# Mutations at an antibody interface with a Lysobacter PilZ domain-containing protein

The target was a PilZ domain-containing protein from Lysobacter, and the sequence used may represent only one of its domains.

Target: MHRFEESGEFEPEFQHLVVSNSAMFVMRFVIQRLVCDRLISQTNSLGRLSIGRSRSIDLATLRFHGQPLQKGDRVRLRVGAVGGVRRNGPSVAFVPFGGAAHFDVAGMTTRFSINRTTPDGSLLR

The binder was an antibody Fv, starting from: VH: QVQLQESGPGLVKPSETLSLTCTVSGYSITGEYSWNWIRQPFGKGLEWMGYIDYDGYTNFNPSLKNRVTISRDTSKNQFSLKLSSVTAADTAVYYCARSEDAFTFDYWGQGTTVTVSS VL: DIQMTQSPSSLSASVGDRVTITCRASQDIDNLLNWYQQKPGKAPKLLIYYASNLESGVPSRFSGSGSGTDYTFTISSLQPEDIATYFCQQLNDDVATFGGGTKLEIK

Here is the predicted structure of the unmutated complex.
């Protein structure tokens, strides 16, 4: 099992993704499951998220080609803009009964970013 | 279980609009999947034409230059294809198909042949 | 747009042979590649998704591998019922793009 290690710390793991749309477009998105940075599976479309809205997604309820996540599975958002580009967000690890990772989508249909944030919206690096 | 069945005219005149309907049984088209039209000209490969998603969002192959419209009738559990300004090059077998994650096509209809001829 | 080049276009092999078909994408598609079987007169059937995952109910003699731009589909021991045309299909952008197909025949 490979965790991201920095200064001897374990990477935090999450059950929930909270996605906020600060972009200038209605976004559509999926969640991708990775193994060793390789895409293995993803969810069906999770629908639309309107400008200025947020959604909390419970990873434990999702199916990736019919299969639930297991502890330590890495996931990331993949966000698409209608008539625009698609982008992948940073990955995080899943844990059942875990907390939430927060993300903010900002920009325009042809140029946007997906960033980790604190719960109150400050960027994380 | 899930079954898709294409219906519509087998012969269409040049310059007219090709119109097909896919009837879905065993799953609601407002569930969670995308509902696609894919065609295969005789002796050639497969060409994805477009989909309508479970929430009504549509996406089309740009190679068809806005000739394609896909719509649905949720009360009949049907979705439909219109292809305008047809030519002989549009003669093909037309399939409807369900997809996961937009483009993993797990259930297909039987296919219906449409011939464009005067 | 992403172009898919599938080879060979046709292939003849004997029962029990190992069969290999390849697809090359015009750019990296990050394992977003599916393989389908189409028997004469029938609709395509999904065999493998995301390059290497076997769809439920598909025999284990079928497999897929590859990464980046180069992908391979293999039948480990050809059976008579495997007569079909095989297609790859990428799903890395907003368009599903199929390869040209490989017609497989039994000698």
């Amino acid at each position: 099992m490979h965790r991201f290690e920095e200064s001897g710390e374990f990477e935090p793991e999450f059950q929930h993704l909270v996605v906020s749309n600060s972009a200038m477009f209605v976004m559509r998105f999926v969640i991708q499951r990775l193994v060793c940075d390789r895409l293995i599976s993803q969810t069906n479309s999770l629908g639309r998220l309107s400008i200025g809205r947020s959604r909390s997604i419970d990873l434990a309820t999702l199916r990736f080609h019919g299969q639930p996540l297991q502890k330590g599975d890495r996931v990331r958002l993949r966000v698409g803009a209608v008539g625009g580009v698609r982008r992948n967000g940073p990955s995080v690890a899943f844990v059942p009964f875990g907390g939430a990772a927060h993300f903010d989508v900002a920009g325009m249909t042809t140029r946007f970013s997906i960033n980790r944030t604190t719960p109150d919206g400050s960027l994380l690096r | 279980q899930v079954q898709l069945q294409e219906s519509g005219p087998g012969l269409v005149k040049p310059s007219e609009t090709l119109s097909l309907t896919c009837t879905v049984s065993g799953y609601s088209i407002t569930g969670e999947y995308s509902w696609n039209w894919i065609r295969q000209p005789f002796g050639k490969g497969l060409e994805w034409m477009g989909y309508i998603d479970y929430d009504g969002y549509t996406n089309f192959n740009p190679s068809l230059k806005n000739r394609v419209t896909i719509s649905r009738d949720t009360s009949k559990n049907q979705f439909s294809l219109k292809l305008s300004s047809v030519t002989a090059a549009d003669t093909a077998v037309y399939y409807c198909a369900r997809s996961e994650d937009a483009f993993t096509f797990d259930y297909w209809g039987q296919g219906t042949t449409v011939t464009v001829s005067s | 747009d992403i172009q898919m080049t599938q080879s060979p276009s046709s292939l003849s092999a004997s029962v029990g042979d190992r069969v290999t078909i390849t697809c090359r994408a015009s750019q990296d598609i990050d394992n977003l590649l599916n393989w389908y079987q189409q028997k004469p007169g029938k609709a395509p059937k999904l065999l493998i998704y995301y390059a290497s995952n076997l769809e439920s109910g598909v025999p284990s003699r079928f497999s897929g591998s590859g990464s980046g731009t180069d992908y391979t589909f293999t039948i480990s021991s050809l059976q008579p019922e495997d007569i079909a045309t095989y297609f790859c299909q990428q799903l890395n952008d907003d368009v599903a793009t199929f390869g040209g197909g490989t017609k497989l025949e039994i000698k």

The site lay mainly on arginine-rich strands, including Arg28, the stretch from Arg38 to Gln42, Arg76 and Arg86, together with loop residues such as Asn44, Ser45, His65 and Val82. All structures and changes in binding described here were computed, and none was measured in the laboratory.

Numbering runs sequentially along each chain. Antibody residues are labelled heavy or light, and unlabelled residues belong to the target. Each round mutated the running best and was compared with it.

## Around the Asn44 loop and Arg28

Round 1 put serine in place of heavy Asp101, which lay against Gln42 and hydrogen-bonded to Asn44 through its backbone, and glutamine in place of light Asp93, whose backbone bonded to Arg86. Predicted affinity was higher, and the pair became the running best. Heavy Ser101 kept both contacts and added a hydrogen bond to the Thr43 backbone, while light Gln93 only grazed Arg86. A small hydroxyl may suit this loop, although the mutations were not separated.

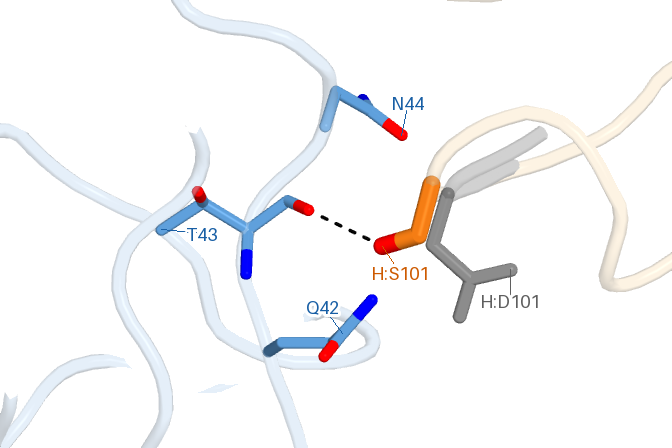
Serine in place of heavy Asp101 beside Gln42, Thr43 and Asn44, with the old side chain gray, the new one orange and target residues blue. Each close-up shows one of several predicted models, with close polar atoms joined by dashes; the description keeps to bonds found in a majority of the models.

Round 2 tested glutamate in place of heavy Asp53, a salt-bridge partner of Arg28. Predicted affinity was essentially unchanged, so the aspartate stayed. The glutamate formed the same bridge, suggesting that either length of acid could reach the arginine.

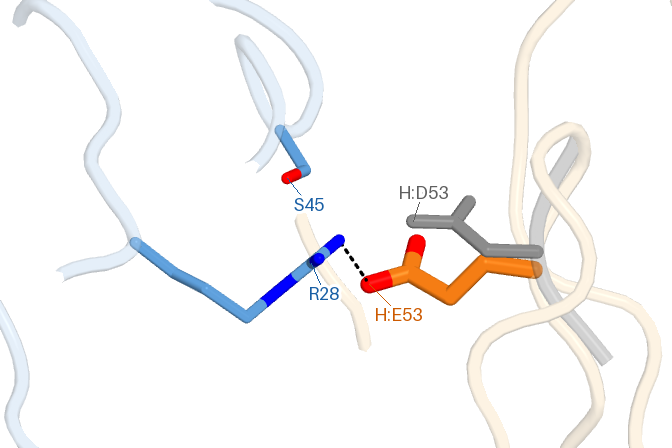
Glutamate in place of heavy Asp53, with Arg28 and Ser45.

Round 3 combined arginine in place of heavy Tyr33, which rested on Asn44, with leucine in place of light Tyr49, a framework residue against His65. Predicted affinity hardly moved, and neither was kept. The leucine still met His65, but the arginine only brushed Asn44. Heavy Glu32 also lost contact with Asn44, and light Asn53 its bond to the Ile40 backbone. Opposing effects may have cancelled.

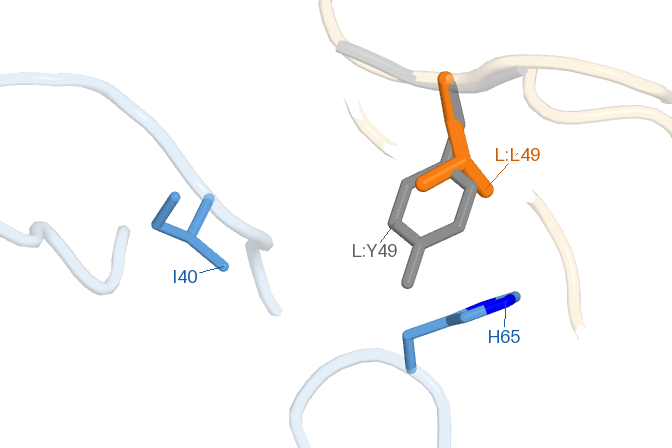
Leucine in place of light Tyr49, with Ile40 and His65.

## The Arg38–Gln42 strand and Arg86

In round 4, glycine went in place of heavy Glu100, which touched and hydrogen-bonded to His65, and serine in place of light Tyr50, which covered Leu39 through Gln42. The pair was expected to reduce affinity and was discarded. The glycine made only slight contact with Asn44, and the serine scarcely reached the strand. Shrinking both side chains probably left too little surface against the target.

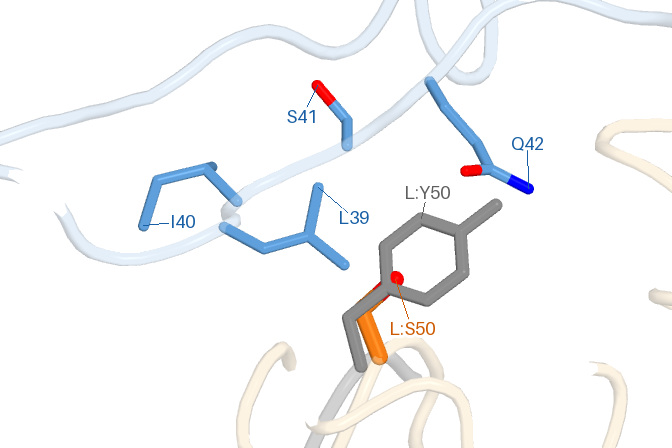
Serine in place of light Tyr50, with Leu39, Ile40, Ser41 and Gln42.

Round 5 introduced tyrosine in place of light Asn31, which grazed Arg38, and histidine in place of light Leu91, which had no stable target contact. Predicted affinity was higher, and both were carried forward. The tyrosine lay against Arg38 and Leu39, whereas the histidine made no lasting contact. Elsewhere, heavy Tyr57 shifted from Arg48 to Val82, and heavy Tyr33 loosened from Asn44. An aromatic ring can stack on arginine and cover leucine, which plausibly helped, though an indirect effect of the histidine remained possible.

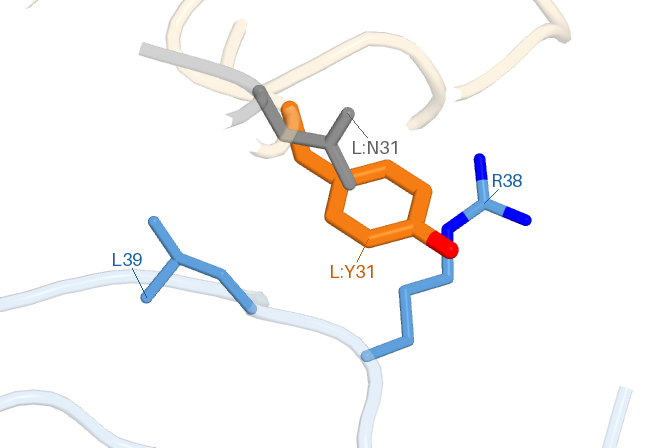
Tyrosine in place of light Asn31, with Arg38 and Leu39.

Round 6 placed tyrosine in place of heavy Ser99, at the edge of Asn44, and tryptophan in place of light Asp94, which leaned on Arg86 and formed a salt bridge with it. Predicted affinity was far lower, and the variant was dropped. Its binding geometry was too uncertain to interpret, so crowding and loss of the charge pair were only candidate explanations.

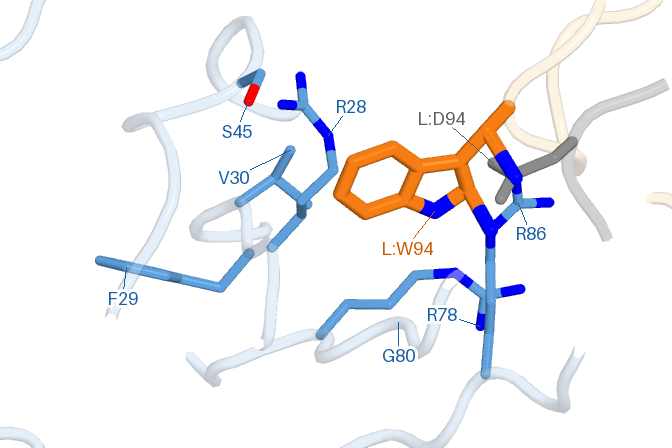
Tryptophan in place of light Asp94, with target residues including Arg28, Arg78 and Arg86.

Round 7 paired methionine in place of light Tyr31, the residue covering Arg38 and Leu39, with glutamine in place of light Asp94, the partner of Arg86. This was expected to reduce affinity sharply and was rejected. Again the complex could not be placed reliably. Glutamine can hydrogen-bond but cannot balance an arginine's charge, although removing the ring may also have mattered.

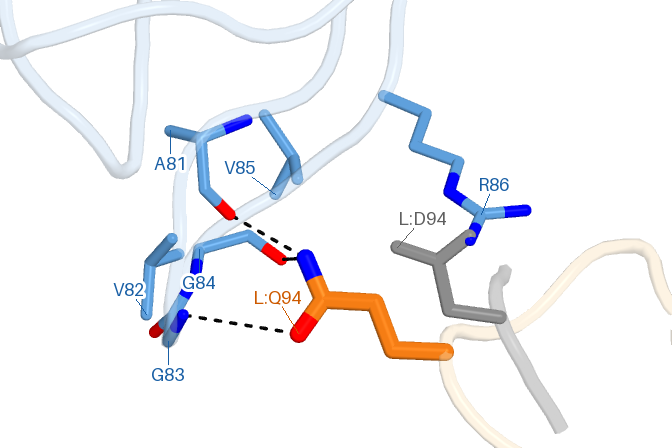
Glutamine in place of light Asp94, with the target segment from Ala81 to Arg86.

## The heavy-chain loops and their light-chain neighbours

Round 8 examined asparagine in place of heavy Tyr57, which lay on Arg28 and Val82. Predicted affinity was lower, so the tyrosine was retained. The asparagine only skimmed Arg28 and Arg48, and the salt bridge from heavy Asp55 to Arg28 disappeared. The ring may therefore have both covered the target and steadied the arginine for its acidic partner.

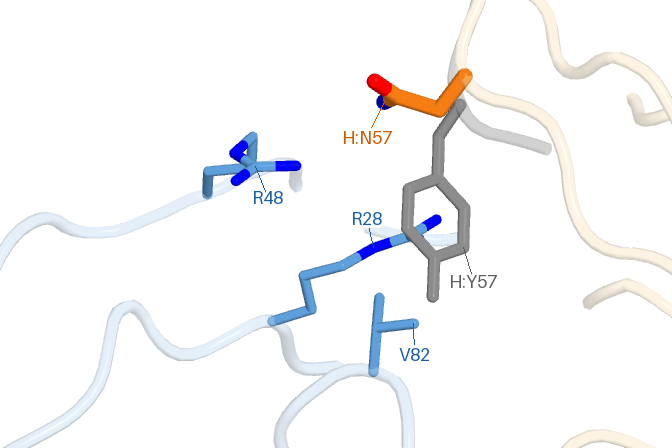
Asparagine in place of heavy Tyr57, with Arg28, Arg48 and Val82.

Round 9 returned to arginine in place of heavy Tyr33, now only in marginal contact with Asn44. The mutation was expected to enhance affinity and joined the running best. The arginine settled against Asn44, and hydrogen bonds appeared from heavy Asp53 to Ser45, heavy Glu100 to Asn44 and light Tyr50 to Gln42, while heavy Glu100 gave up its bonds to His65. The flexible side chain apparently allowed a better fit around the loop. Round 3 had differed in both background and accompanying mutation, and either could have hidden this benefit.

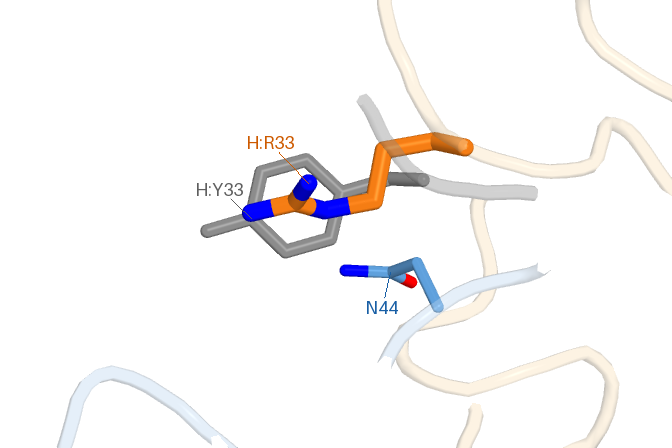
Arginine in place of heavy Tyr33, with Asn44.

Round 10 brought threonine in place of heavy Ser101, which bonded to Gln42 and Asn44, and tyrosine in place of light Asp94, still paired with Arg86. Predicted affinity was much lower, and both were abandoned. The threonine lost the bond to the Gln42 backbone. The tyrosine spread over Gly80, Ala81, Val82 and Arg86 but could form no salt bridge, suggesting that added surface was a poor substitute for charge.

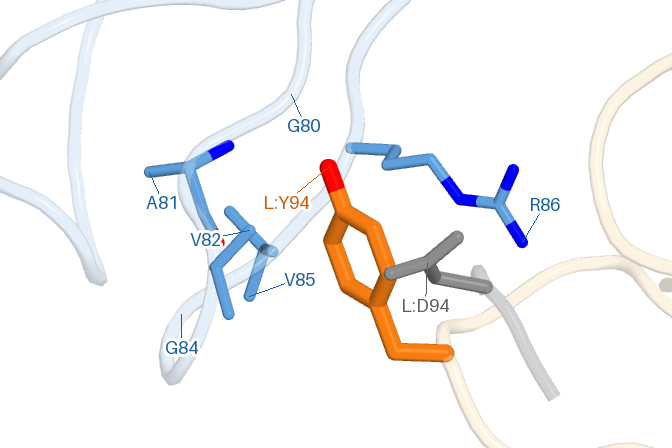
Tyrosine in place of light Asp94, with target residues including Gly80, Ala81, Val82 and Arg86.

Round 11 used glutamate in place of heavy Asp55, salt-bridged to Arg28, and histidine in place of light Tyr50, which spanned Leu39 to Gln42 and hydrogen-bonded to the latter. Predicted affinity was lower, and the running best stood. The glutamate left Arg28 and only brushed Gly47 and Arg48. The histidine stayed on the strand, bonding to the Ile40 backbone instead. The lost bridge or the more polar ring could each have been responsible.

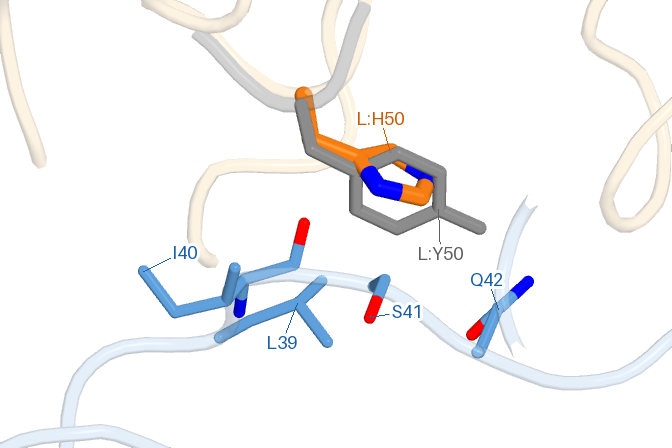
Histidine in place of light Tyr50, with Leu39, Ile40, Ser41 and Gln42.

Round 12 tried tyrosine in place of heavy Asp53, which engaged Arg28 and Ser45, with arginine in place of light Asn53, which bonded to the Ile40 backbone. The combination was expected to reduce affinity greatly and was set aside. No dependable arrangement emerged, but removing an acid and adding a base may have been unfavourable against so many arginines.

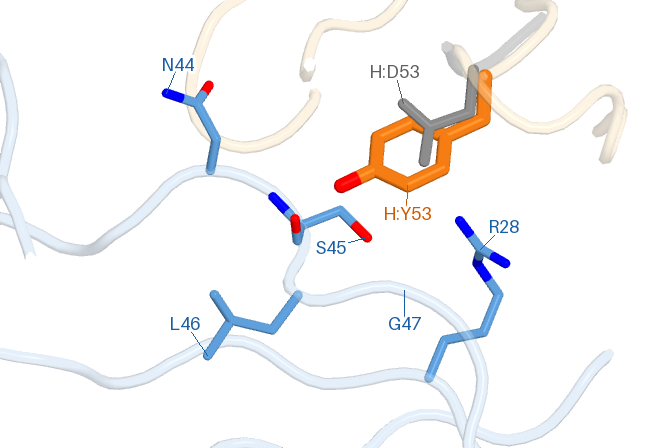
Tyrosine in place of heavy Asp53, laid onto the earlier design's pose, with Arg28 and Asn44 through Gly47.

In round 13, serine stood in place of heavy Asp55, a partner of Arg28, and valine in place of heavy Ser101, beside Gln42 and Asn44. Predicted affinity was far lower, and neither was adopted. The model gave no trustworthy complex. Loss of the charge, or a branched side chain without a hydroxyl next to the polar loop, might explain the decline.

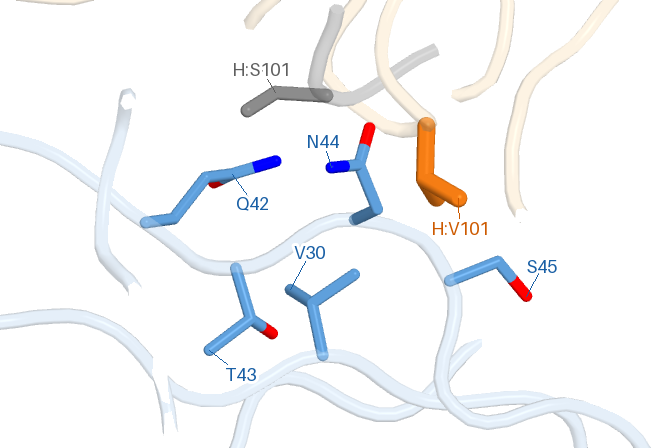
Valine in place of heavy Ser101, laid onto the earlier design's pose, with Val30 and Gln42 through Ser45.

## CDR-L1, CDR-L2 and the His65 contact

Round 14 restored asparagine in place of light Tyr31, which covered Arg38 and Leu39. Predicted affinity was lower, so the tyrosine remained. The asparagine touched Arg38 and bonded to the Leu39 backbone, but evidently did not make up for the ring. This single reversion supported a real contribution from the tyrosine in round 5.

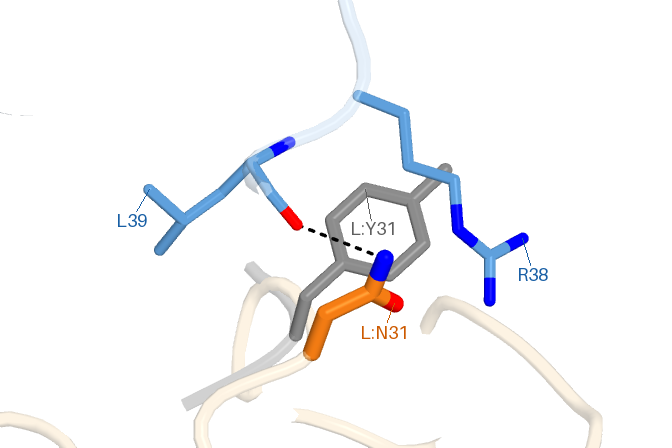
Asparagine in place of light Tyr31, with Arg38 and Leu39.

Round 15 put phenylalanine in place of light Asp30, which formed a salt bridge with Arg76. This mutation alone was expected to reduce affinity severely, and it was discarded. The ring merely grazed Leu39, and hydrogen bonds to Ser45 and Gln42 were lost elsewhere. The charge pair probably anchored this side of the interface.

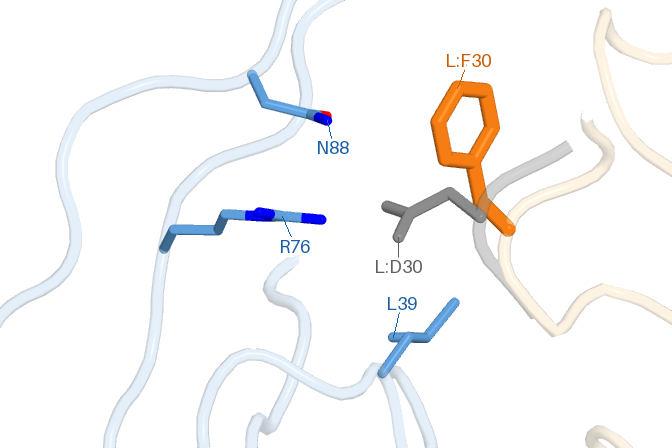
Phenylalanine in place of light Asp30, with Leu39, Arg76 and Asn88.

Round 16 combined isoleucine in place of light Tyr50, lying along Leu39 to Gln42, with the original aspartate in place of light Gln93, which by then bonded to the Arg86 backbone. Predicted affinity was higher, giving a new running best. The isoleucine covered Leu39, Ile40 and Ser41 without engaging Gln42. The aspartate only skimmed Arg86, while neighbouring light Asn92 gained a backbone bond to Arg78. A better hydrophobic fit or the extra negative charge could account for the gain.

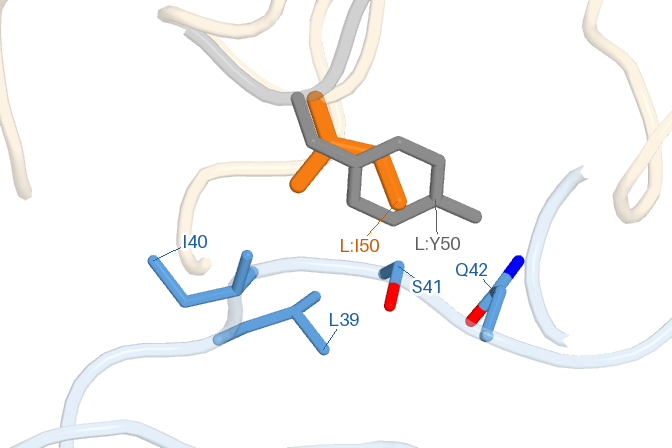
Isoleucine in place of light Tyr50, with Leu39, Ile40, Ser41 and Gln42.

Round 17 tested methionine in place of heavy Glu100, which rested on His65. Predicted affinity was about the same, and the glutamate stayed. Methionine made the same contact, implying that reach mattered more than charge here.

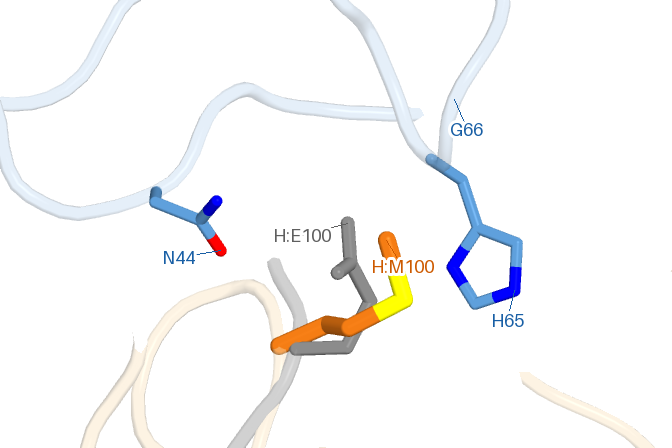
Methionine in place of heavy Glu100, with Asn44, His65 and Gly66.

## The resulting interface

The best design overall came from round 16, with a confidently modelled interface and far higher predicted affinity than the start. It differed by heavy Arg33 and Ser101 and light Tyr31, Ile50 and His91.

Final sequence: VH: QVQLQESGPGLVKPSETLSLTCTVSGYSITGERSWNWIRQPFGKGLEWMGYIDYDGYTNFNPSLKNRVTISRDTSKNQFSLKLSSVTAADTAVYYCARSESAFTFDYWGQGTTVTVSS VL: DIQMTQSPSSLSASVGDRVTITCRASQDIDYLLNWYQQKPGKAPKLLIYIASNLESGVPSRFSGSGSGTDYTFTISSLQPEDIATYFCQQHNDDVATFGGGTKLEIK

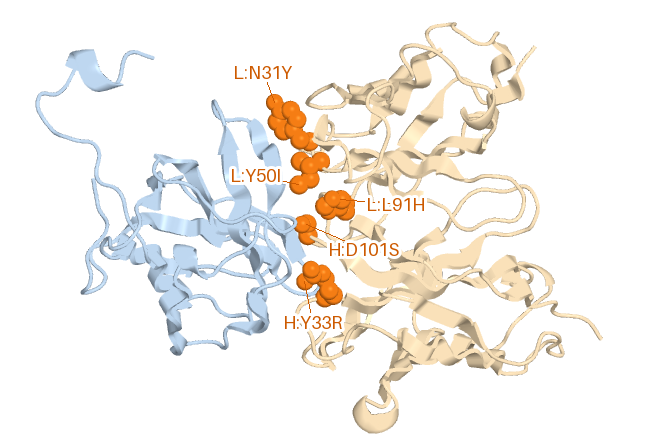
The final complex, with the target pale blue, the binder pale orange and side chains that differ from the start as orange spheres.

The predictions favoured acids facing the target's arginines: light Asp30 at Arg76, light Asp94 at Arg86, and heavy Asp53 and Asp55 at Arg28. Every variant that removed one of these charges fared far worse, although only light Asp30 was tested alone. Glutamate was tolerated at heavy position 53 but lost the bridge at heavy position 55.

They also favoured tyrosine at light position 31 over Arg38 and Leu39, and at heavy position 57 over Arg28 and Val82. The Asn44 loop suited arginine at heavy position 33 and, judging from paired mutations, a small serine at heavy position 101. Similarly paired evidence pointed to a hydrophobic side chain at light position 50, while His65 accepted either glutamate or methionine at heavy position 100. The changes to avoid were trading a salt bridge for bulk and shrinking the side chains that covered the target's strands.